The target was a pentapeptide repeat-containing protein from Limnoraphis robusta.

Target sequence: MRANLIRADLRSADLRSADLSGADLIRADLRSANLRSADLSGAYLRSADLSGANLGGADLRSADLSGADLSDIRWDNDTKWSNVVGLEEAYNVPEELKQQSGI

Starting binder sequence: SEEEEIASLASAIAVLASAKDSDESKKQIKSIADELGSEFGFDAEEIYKFVMENKGKKPNELTKALLEKLKELKKQ

Here is the predicted structure of the unmutated complex.
Amino acid sequence: MRANLIRADLRSADLRSADLSGADLIRADLRSANLRSADLSGAYLRSADLSGANLGGADLRSADLSGADLSDIRWDNDTKWSNVVGLEEAYNVPEELKQQSGI
Amino acid sequence: SEEEEIASLASAIAVLASAKDSDESKKQIKSIADELGSEFGFDAEEIYKFVMENKGKKPNELTKALLEKLKELKKQ
């Protein structure tokens, strides 16, 4: 069973190192959330609002980011982006991340 | 639906309980427990106590346990 967080209000939540693997976060509000080192592998983040979130060290491998808002996210060299789906359909993707992902 | 909202709040608590232990995450857990109390009539202190007693469970297990606990706490 995966966590159901569809449309959840997680604004500014302290989710450091949280286990969100495979979570359903469709349209979740994660504005300014602290997701440092969180496990978001395989998470469904379609249309989620991640603006201002801290993704340093977070595991986003195989996550679905289609339609997500990535304005002003923080991330670093430890953030894992392999096999992310839908980055071309995400909004406000940082330029460095676009170049890194070939989009 | 009311049941979907309750389940979403329970999942949020469970995910926060899996996060690094901090004063901020505890405050956020308490805030969601208070929302379950004010919006749906549950005993917020019993929710918070239950979550703290069951920290260490994986989020899906804690969510399930919390939803069962909420059925027991149903207000009249």

All structures and outcomes here were computed by prediction, and none was measured in an experiment.

The first mutant was A7V+V15E. In the binder's first helix, Ala7 grazed the target's Asn4, and Val15 rested against the target's Leu20. The predicted effect was strongly negative. No reliable binding arrangement emerged, perhaps because glutamate put a charge against leucine, although the two edits were not separated.

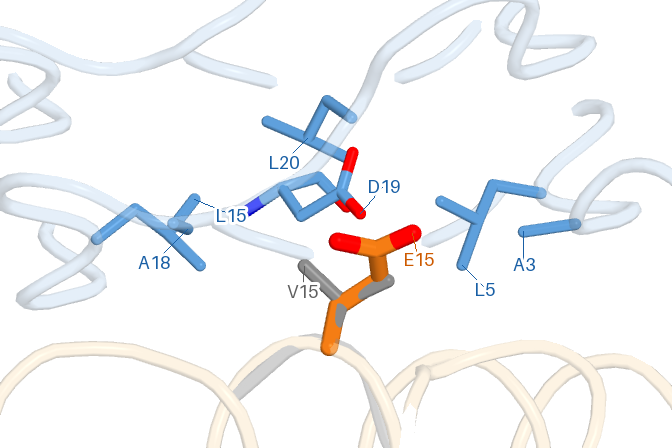
V15E on the earlier pose near target Leu15 and Leu20, with the old side chain gray, the new one orange and target residues blue. Only one of the repeated predictions is pictured each time, with dashes for its possible hydrogen bonds; a bond that most other predictions lack is treated as absent in the text.

S22G+S25N changed the binder's loop residue Ser22, which hydrogen-bonded to the target's Asp14, and Ser25 in helix 2, which brushed the same aspartate. The result was a large predicted loss. The binder could not be placed with confidence. Glycine lacks the hydroxyl and loosens loops, but the larger asparagine may also have interfered.

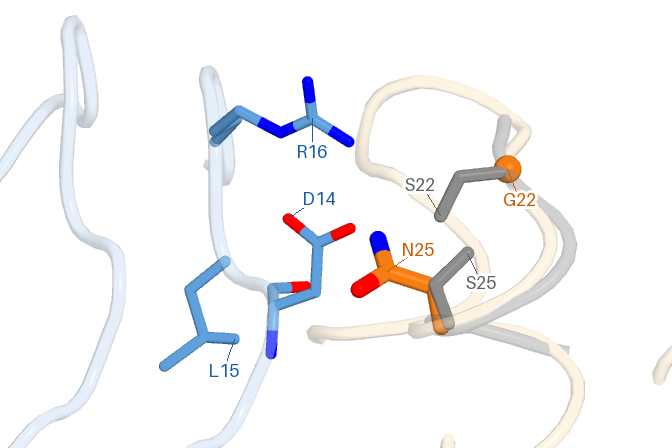
S22G+S25N on the earlier pose, beside target Asp14, Leu15 and Arg16.

A7I+P59V replaced the binder's Ala7, lightly touching target Asn4, and Pro59 in helix 4, lying against target Asp19. This mutant was predicted to bind more tightly and became the running best. Ile7 and Val59 kept the same partners, so the contacts did not explain the gain, and neither edit could be credited alone.

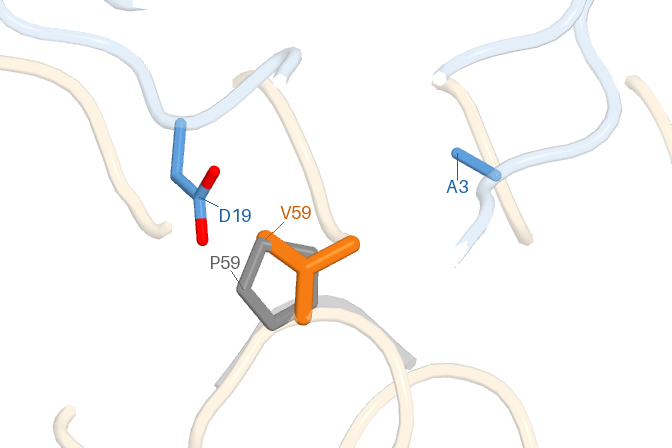
P59V with target Ala3 and Asp19.

V15T altered the binder valine that met the target's Leu20. It was predicted to bind much more weakly. Thr15 still met Leu20, and the binder's Asn60 picked up target Arg2. Threonine has nearly valine's shape but swaps a methyl for a hydroxyl, which suggested that this spot needed a fully nonpolar side chain.

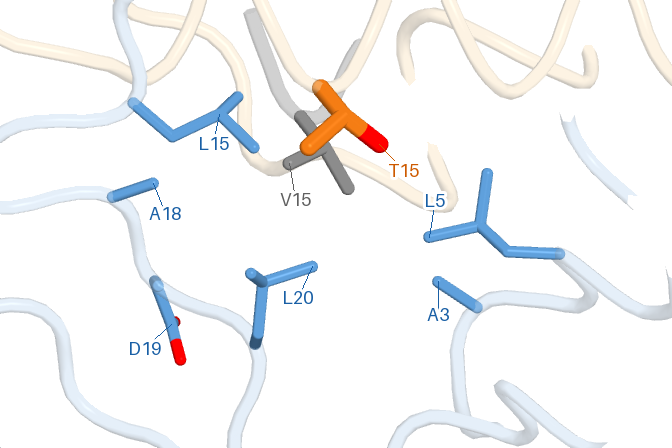
V15T among target Leu5, Leu15, Ala18 and Leu20.

In helix 2, E24Y replaced a glutamate that leaned on the target's Asp14. A large predicted loss followed. The binder adopted a different pose, with Tyr24 against target Asp9. Removing an acid beside an acid might seem helpful, but the ring may have fitted the original arrangement poorly.

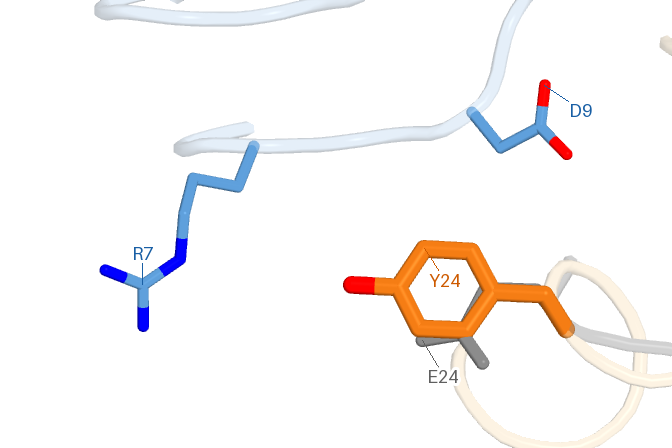
E24Y with target Arg7 and Asp9, the old binder laid onto the new pose.

L16D+S25L changed the binder's Leu16, which lay against target Leu15, and Ser25, at the edge of target Asp14. The predicted effect was strongly negative, and no dependable complex formed in the model. Aspartate beside leucine was a plausible cause, though added bulk at position 25 could have contributed.

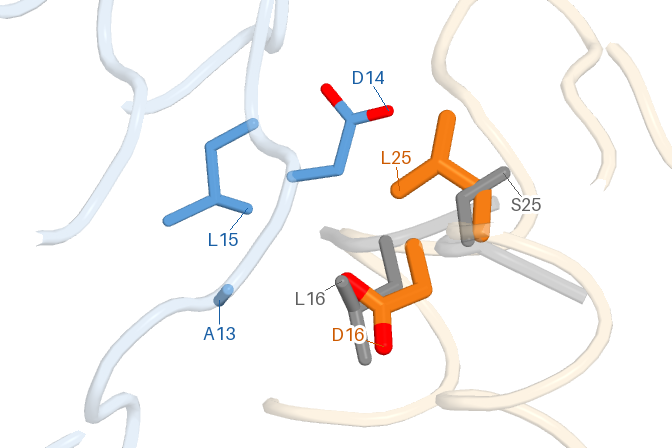
L16D+S25L on the earlier pose, near target Ala13, Asp14 and Leu15.

S18N+K58S involved the binder's Ser18, hydrogen-bonded to the backbone of target Asp19, and Lys58, a loop residue with no lasting target contact. The mutant was predicted to bind more weakly. Asn18 kept the bond and Ser58 stayed out of contact, leaving the loss unexplained by the contacts.

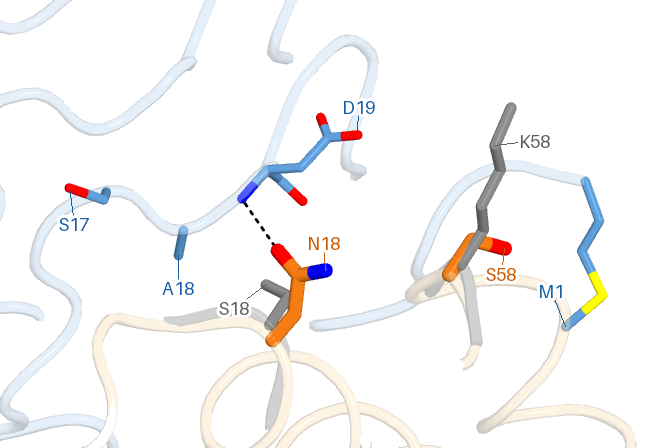
S18N+K58S with target Met1, Ser17, Ala18 and Asp19.

S18A removed just the hydroxyl of that serine beside the target's Asp19 backbone. This gave a predicted loss. Ala18 bonded to Asp19 through its own backbone, and the pose shifted. Binder Val15 gained target Leu10, but binder Ser11 lost Asn4 and Leu5, and binder Leu16 lost Leu15. The hydroxyl probably helped hold the helix in register.

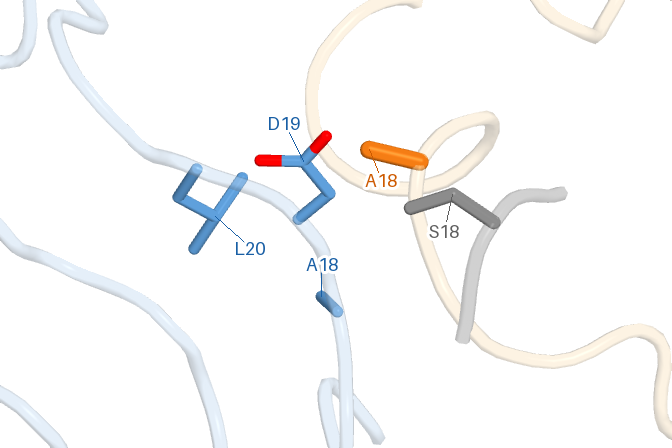
S18A beside target Ala18, Asp19 and Leu20.

V15K+L16Q exchanged the binder residues that touched the target's Leu20 and Leu15, respectively. Binding was predicted to be far weaker. The model found no convincing placement, probably because charged and polar groups made poor partners for the leucines.

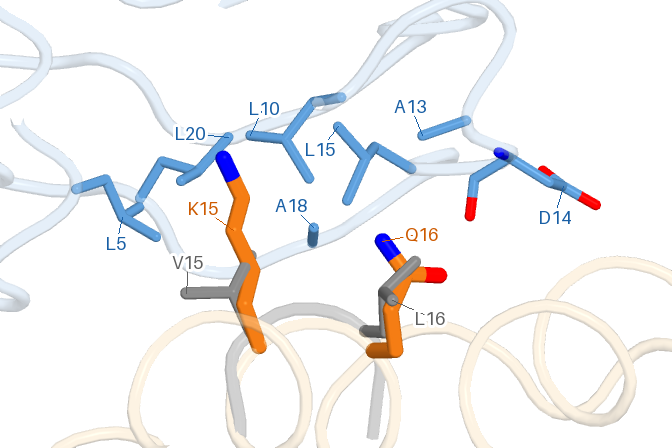
V15K+L16Q on the earlier pose, facing target Leu10, Leu15 and Leu20.

S18W returned to the binder serine bonded to the backbone of target Asp19. The predicted loss was large. The binding mode became uncertain, suggesting that an indole ring could not fit where serine had approached the target's main chain so closely.

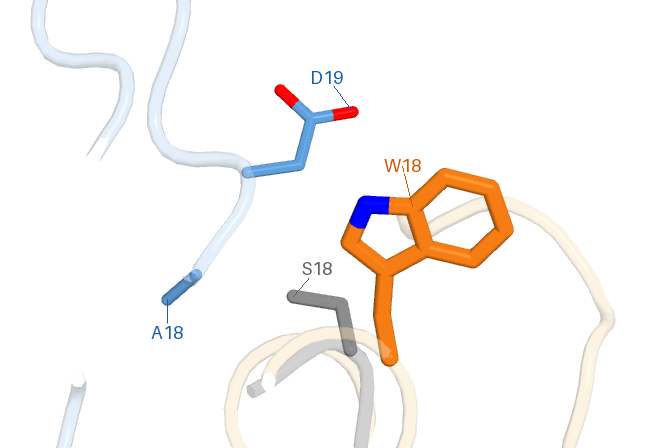
S18W on the earlier pose, next to target Ala18 and Asp19.

Q28Y changed a helix 2 glutamine that hydrogen-bonded to the backbones of target Ser12 and Asp14 and rested on Ala13. The predicted effect was negative. Tyr28 bonded instead to the backbones of Asp9 and Arg11 and touched Leu10 and Ala13. These contacts apparently did not make up for the ones given up.

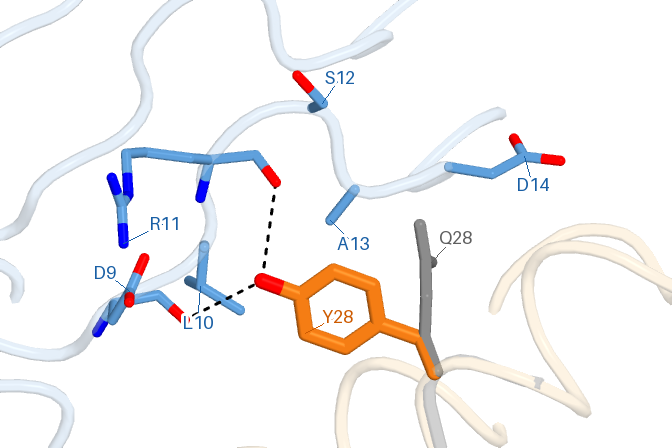
Q28Y along the target stretch from Asp9 to Asp14.

Q28N shortened the same glutamine, the partner of target Ser12, Ala13 and Asp14, by one carbon. It brought a predicted gain and joined A7I+P59V in the running best. Asn28 retained Ala13 and the Asp14 backbone bond but gave up Ser12. A shorter, less flexible amide may have made the remaining bond at a lower cost.

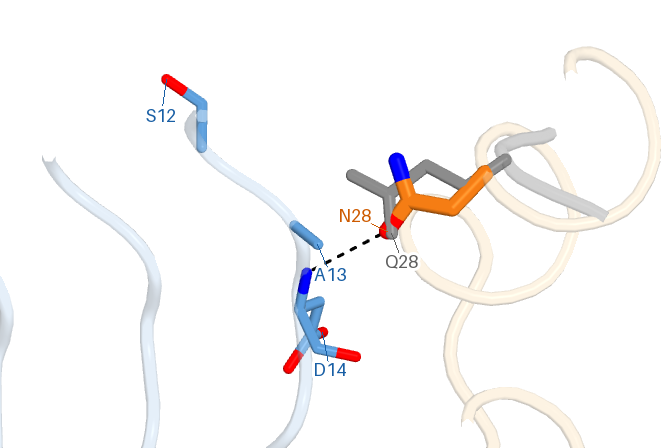
Q28N with target Ser12, Ala13 and Asp14.

L16F enlarged the binder leucine that sat against target Leu15. The mutant was predicted to bind far more weakly. Phe16 reached target Leu10, Ala13 and Leu15, while binder Ser8 bonded to the Asn4 backbone and binder Ser11 traded Leu5 for Ala3. Asn28, however, lost both Ala13 and Asp14, so the ring seemed to displace a more useful neighbor.

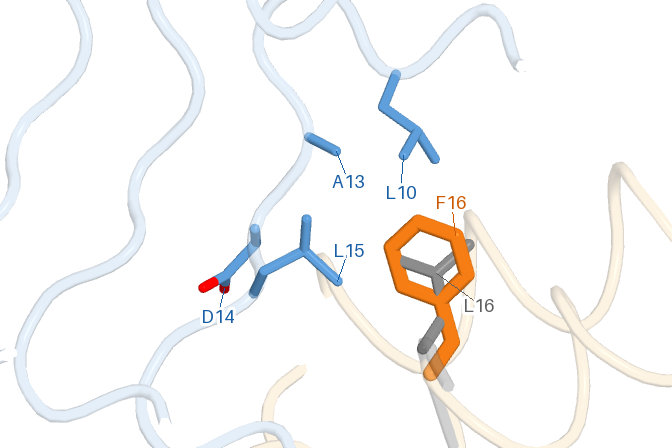
L16F among target Leu10, Ala13, Asp14 and Leu15.

N28L replaced the binder asparagine that touched target Ala13 and bonded to the Asp14 backbone. The predicted effect was strongly negative, with no trustworthy docking. Leucine is similar in size but its side chain cannot form hydrogen bonds, which pointed to the amide as the useful feature.

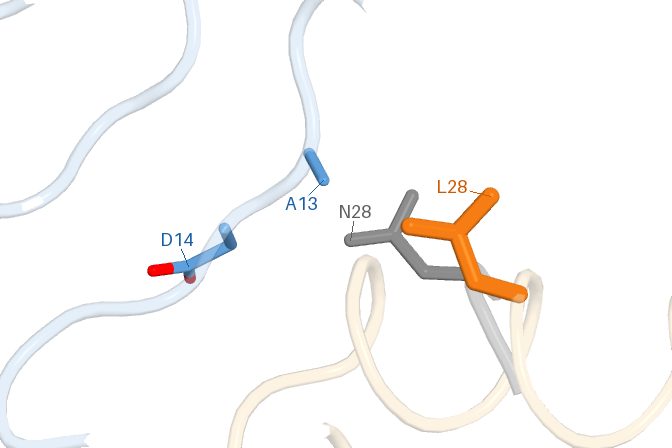
N28L beside target Ala13 and Asp14.

S11L changed a helix 1 serine in contact with the target's Leu5. It produced a large predicted loss. The binder settled into another pose, with Leu11 against target Ala3. Although leucine suits a leucine partner chemically, the gap was probably too narrow for it.

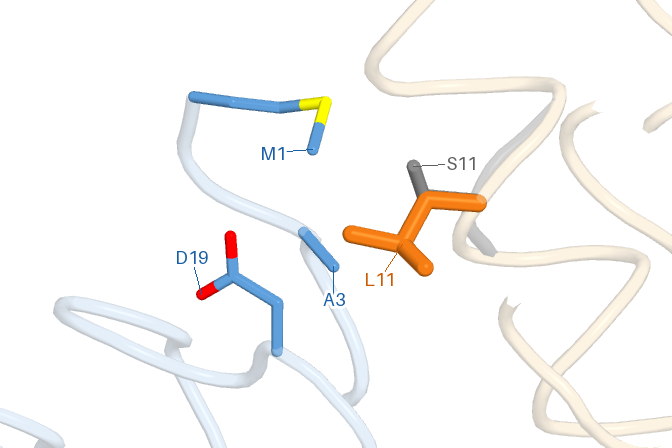
S11L with target Met1, Ala3 and Asp19, the old binder laid onto the new pose.

A12G+V59T altered the binder's Ala12, which skimmed target Leu5 and Leu10, and Val59, which rested on target Asp19. Much weaker binding was predicted. Gly12 only grazed Leu5, Thr59 only grazed Asp19, and binder Asn60 lost its bond to the target's Met1 backbone. Glycine may have destabilized helix 1, or threonine may have loosened the helix 4 contact.

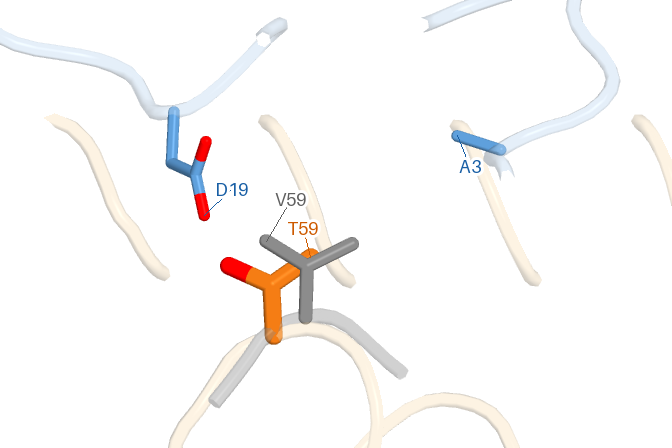
V59T near target Ala3 and Asp19.

V15I+L16I kept the binder's partners for target Leu20 and Leu15 hydrophobic while changing their shapes. The predicted loss was large. The pose shifted, with Ile15 meeting target Leu10, Leu15, Leu20 and Leu25, and Ile16 meeting Leu10. Binder Ser8 bonded to the Arg7 backbone, and binder Lys58 formed a salt bridge with Asp19. However, binder Ser11, Ser18 and Asn28 lost their hold on Leu5, Asp19 and Ala13, respectively. Exact fit apparently mattered more than broader hydrophobic contact.

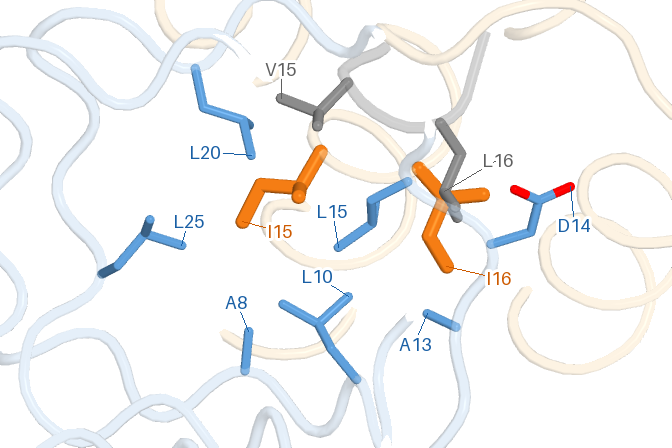
V15I+L16I facing target Leu10, Leu15, Leu20 and Leu25.

K20A trimmed a binder loop lysine that lay along target Arg16 and shared a backbone-to-backbone hydrogen bond with it. The predicted effect was negative. Ala20 preserved both interactions, so the contacts gave no clear reason, though the longer lysine may have covered more of the arginine.

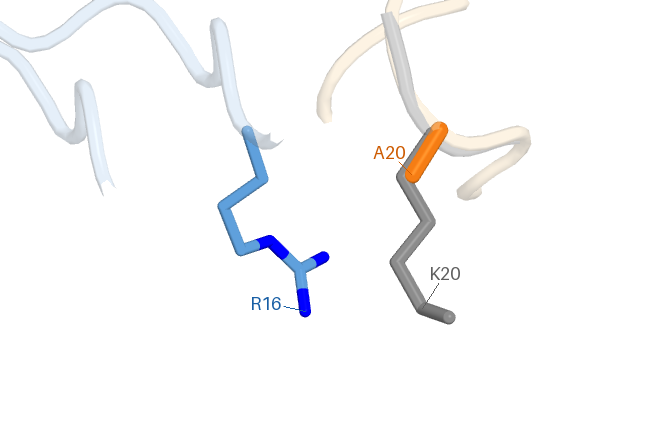
K20A beside target Arg16.

The best design overall carried A7I+Q28N+P59V. It had a confidently modelled interface and was predicted to bind much more tightly than the starting binder.

Final binder sequence: SEEEEIISLASAIAVLASAKDSDESKKNIKSIADELGSEFGFDAEEIYKFVMENKGKKVNELTKALLEKLKELKKQ

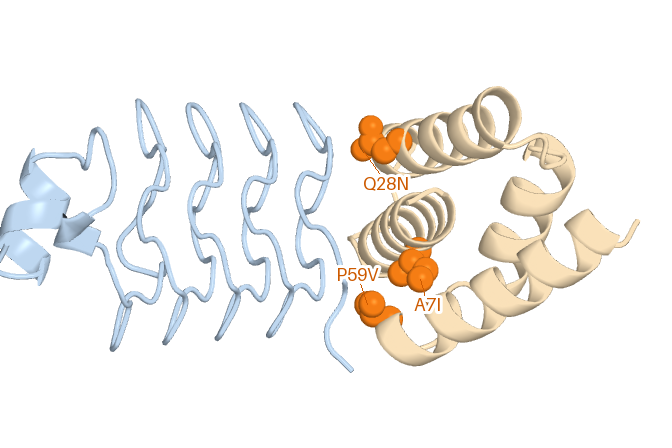
The final complex, with the target pale blue, the binder pale orange and side chains that differ from the start shown as orange spheres.

The predictions favored a binder closely fitted to the loops in the target's first twenty residues. Its hydrophobic center was Val15 against target Leu20, Leu16 against Leu15, and Ala19 against Leu15 and Ala18. Every mutant that changed binder position 15 or 16 gave a large predicted loss, whether the replacement was polar, charged, aromatic or simply reshaped.

Around that center, the predictions favored small polar binder residues: Ser18 and Asn28 bonding to the backbones of target Asp19 and Asp14, Ser22 bonding to Asp14, and Ser11 fitting beside Leu5. Binder Lys20 at target Arg16 and Glu24 at Asp14 fared better than their replacements despite the like charges. In helix 4, Val59, favored together with Ile7, covered target Asp19, while Asn60 and Thr63 held target Met1.

The changes to avoid, by these predictions, were bulk at binder positions 11, 16, 18 and 24, polarity in the hydrophobic center, and loss of the amide at position 28. Extra contacts did not help when they came at the expense of the existing backbone hydrogen bonds.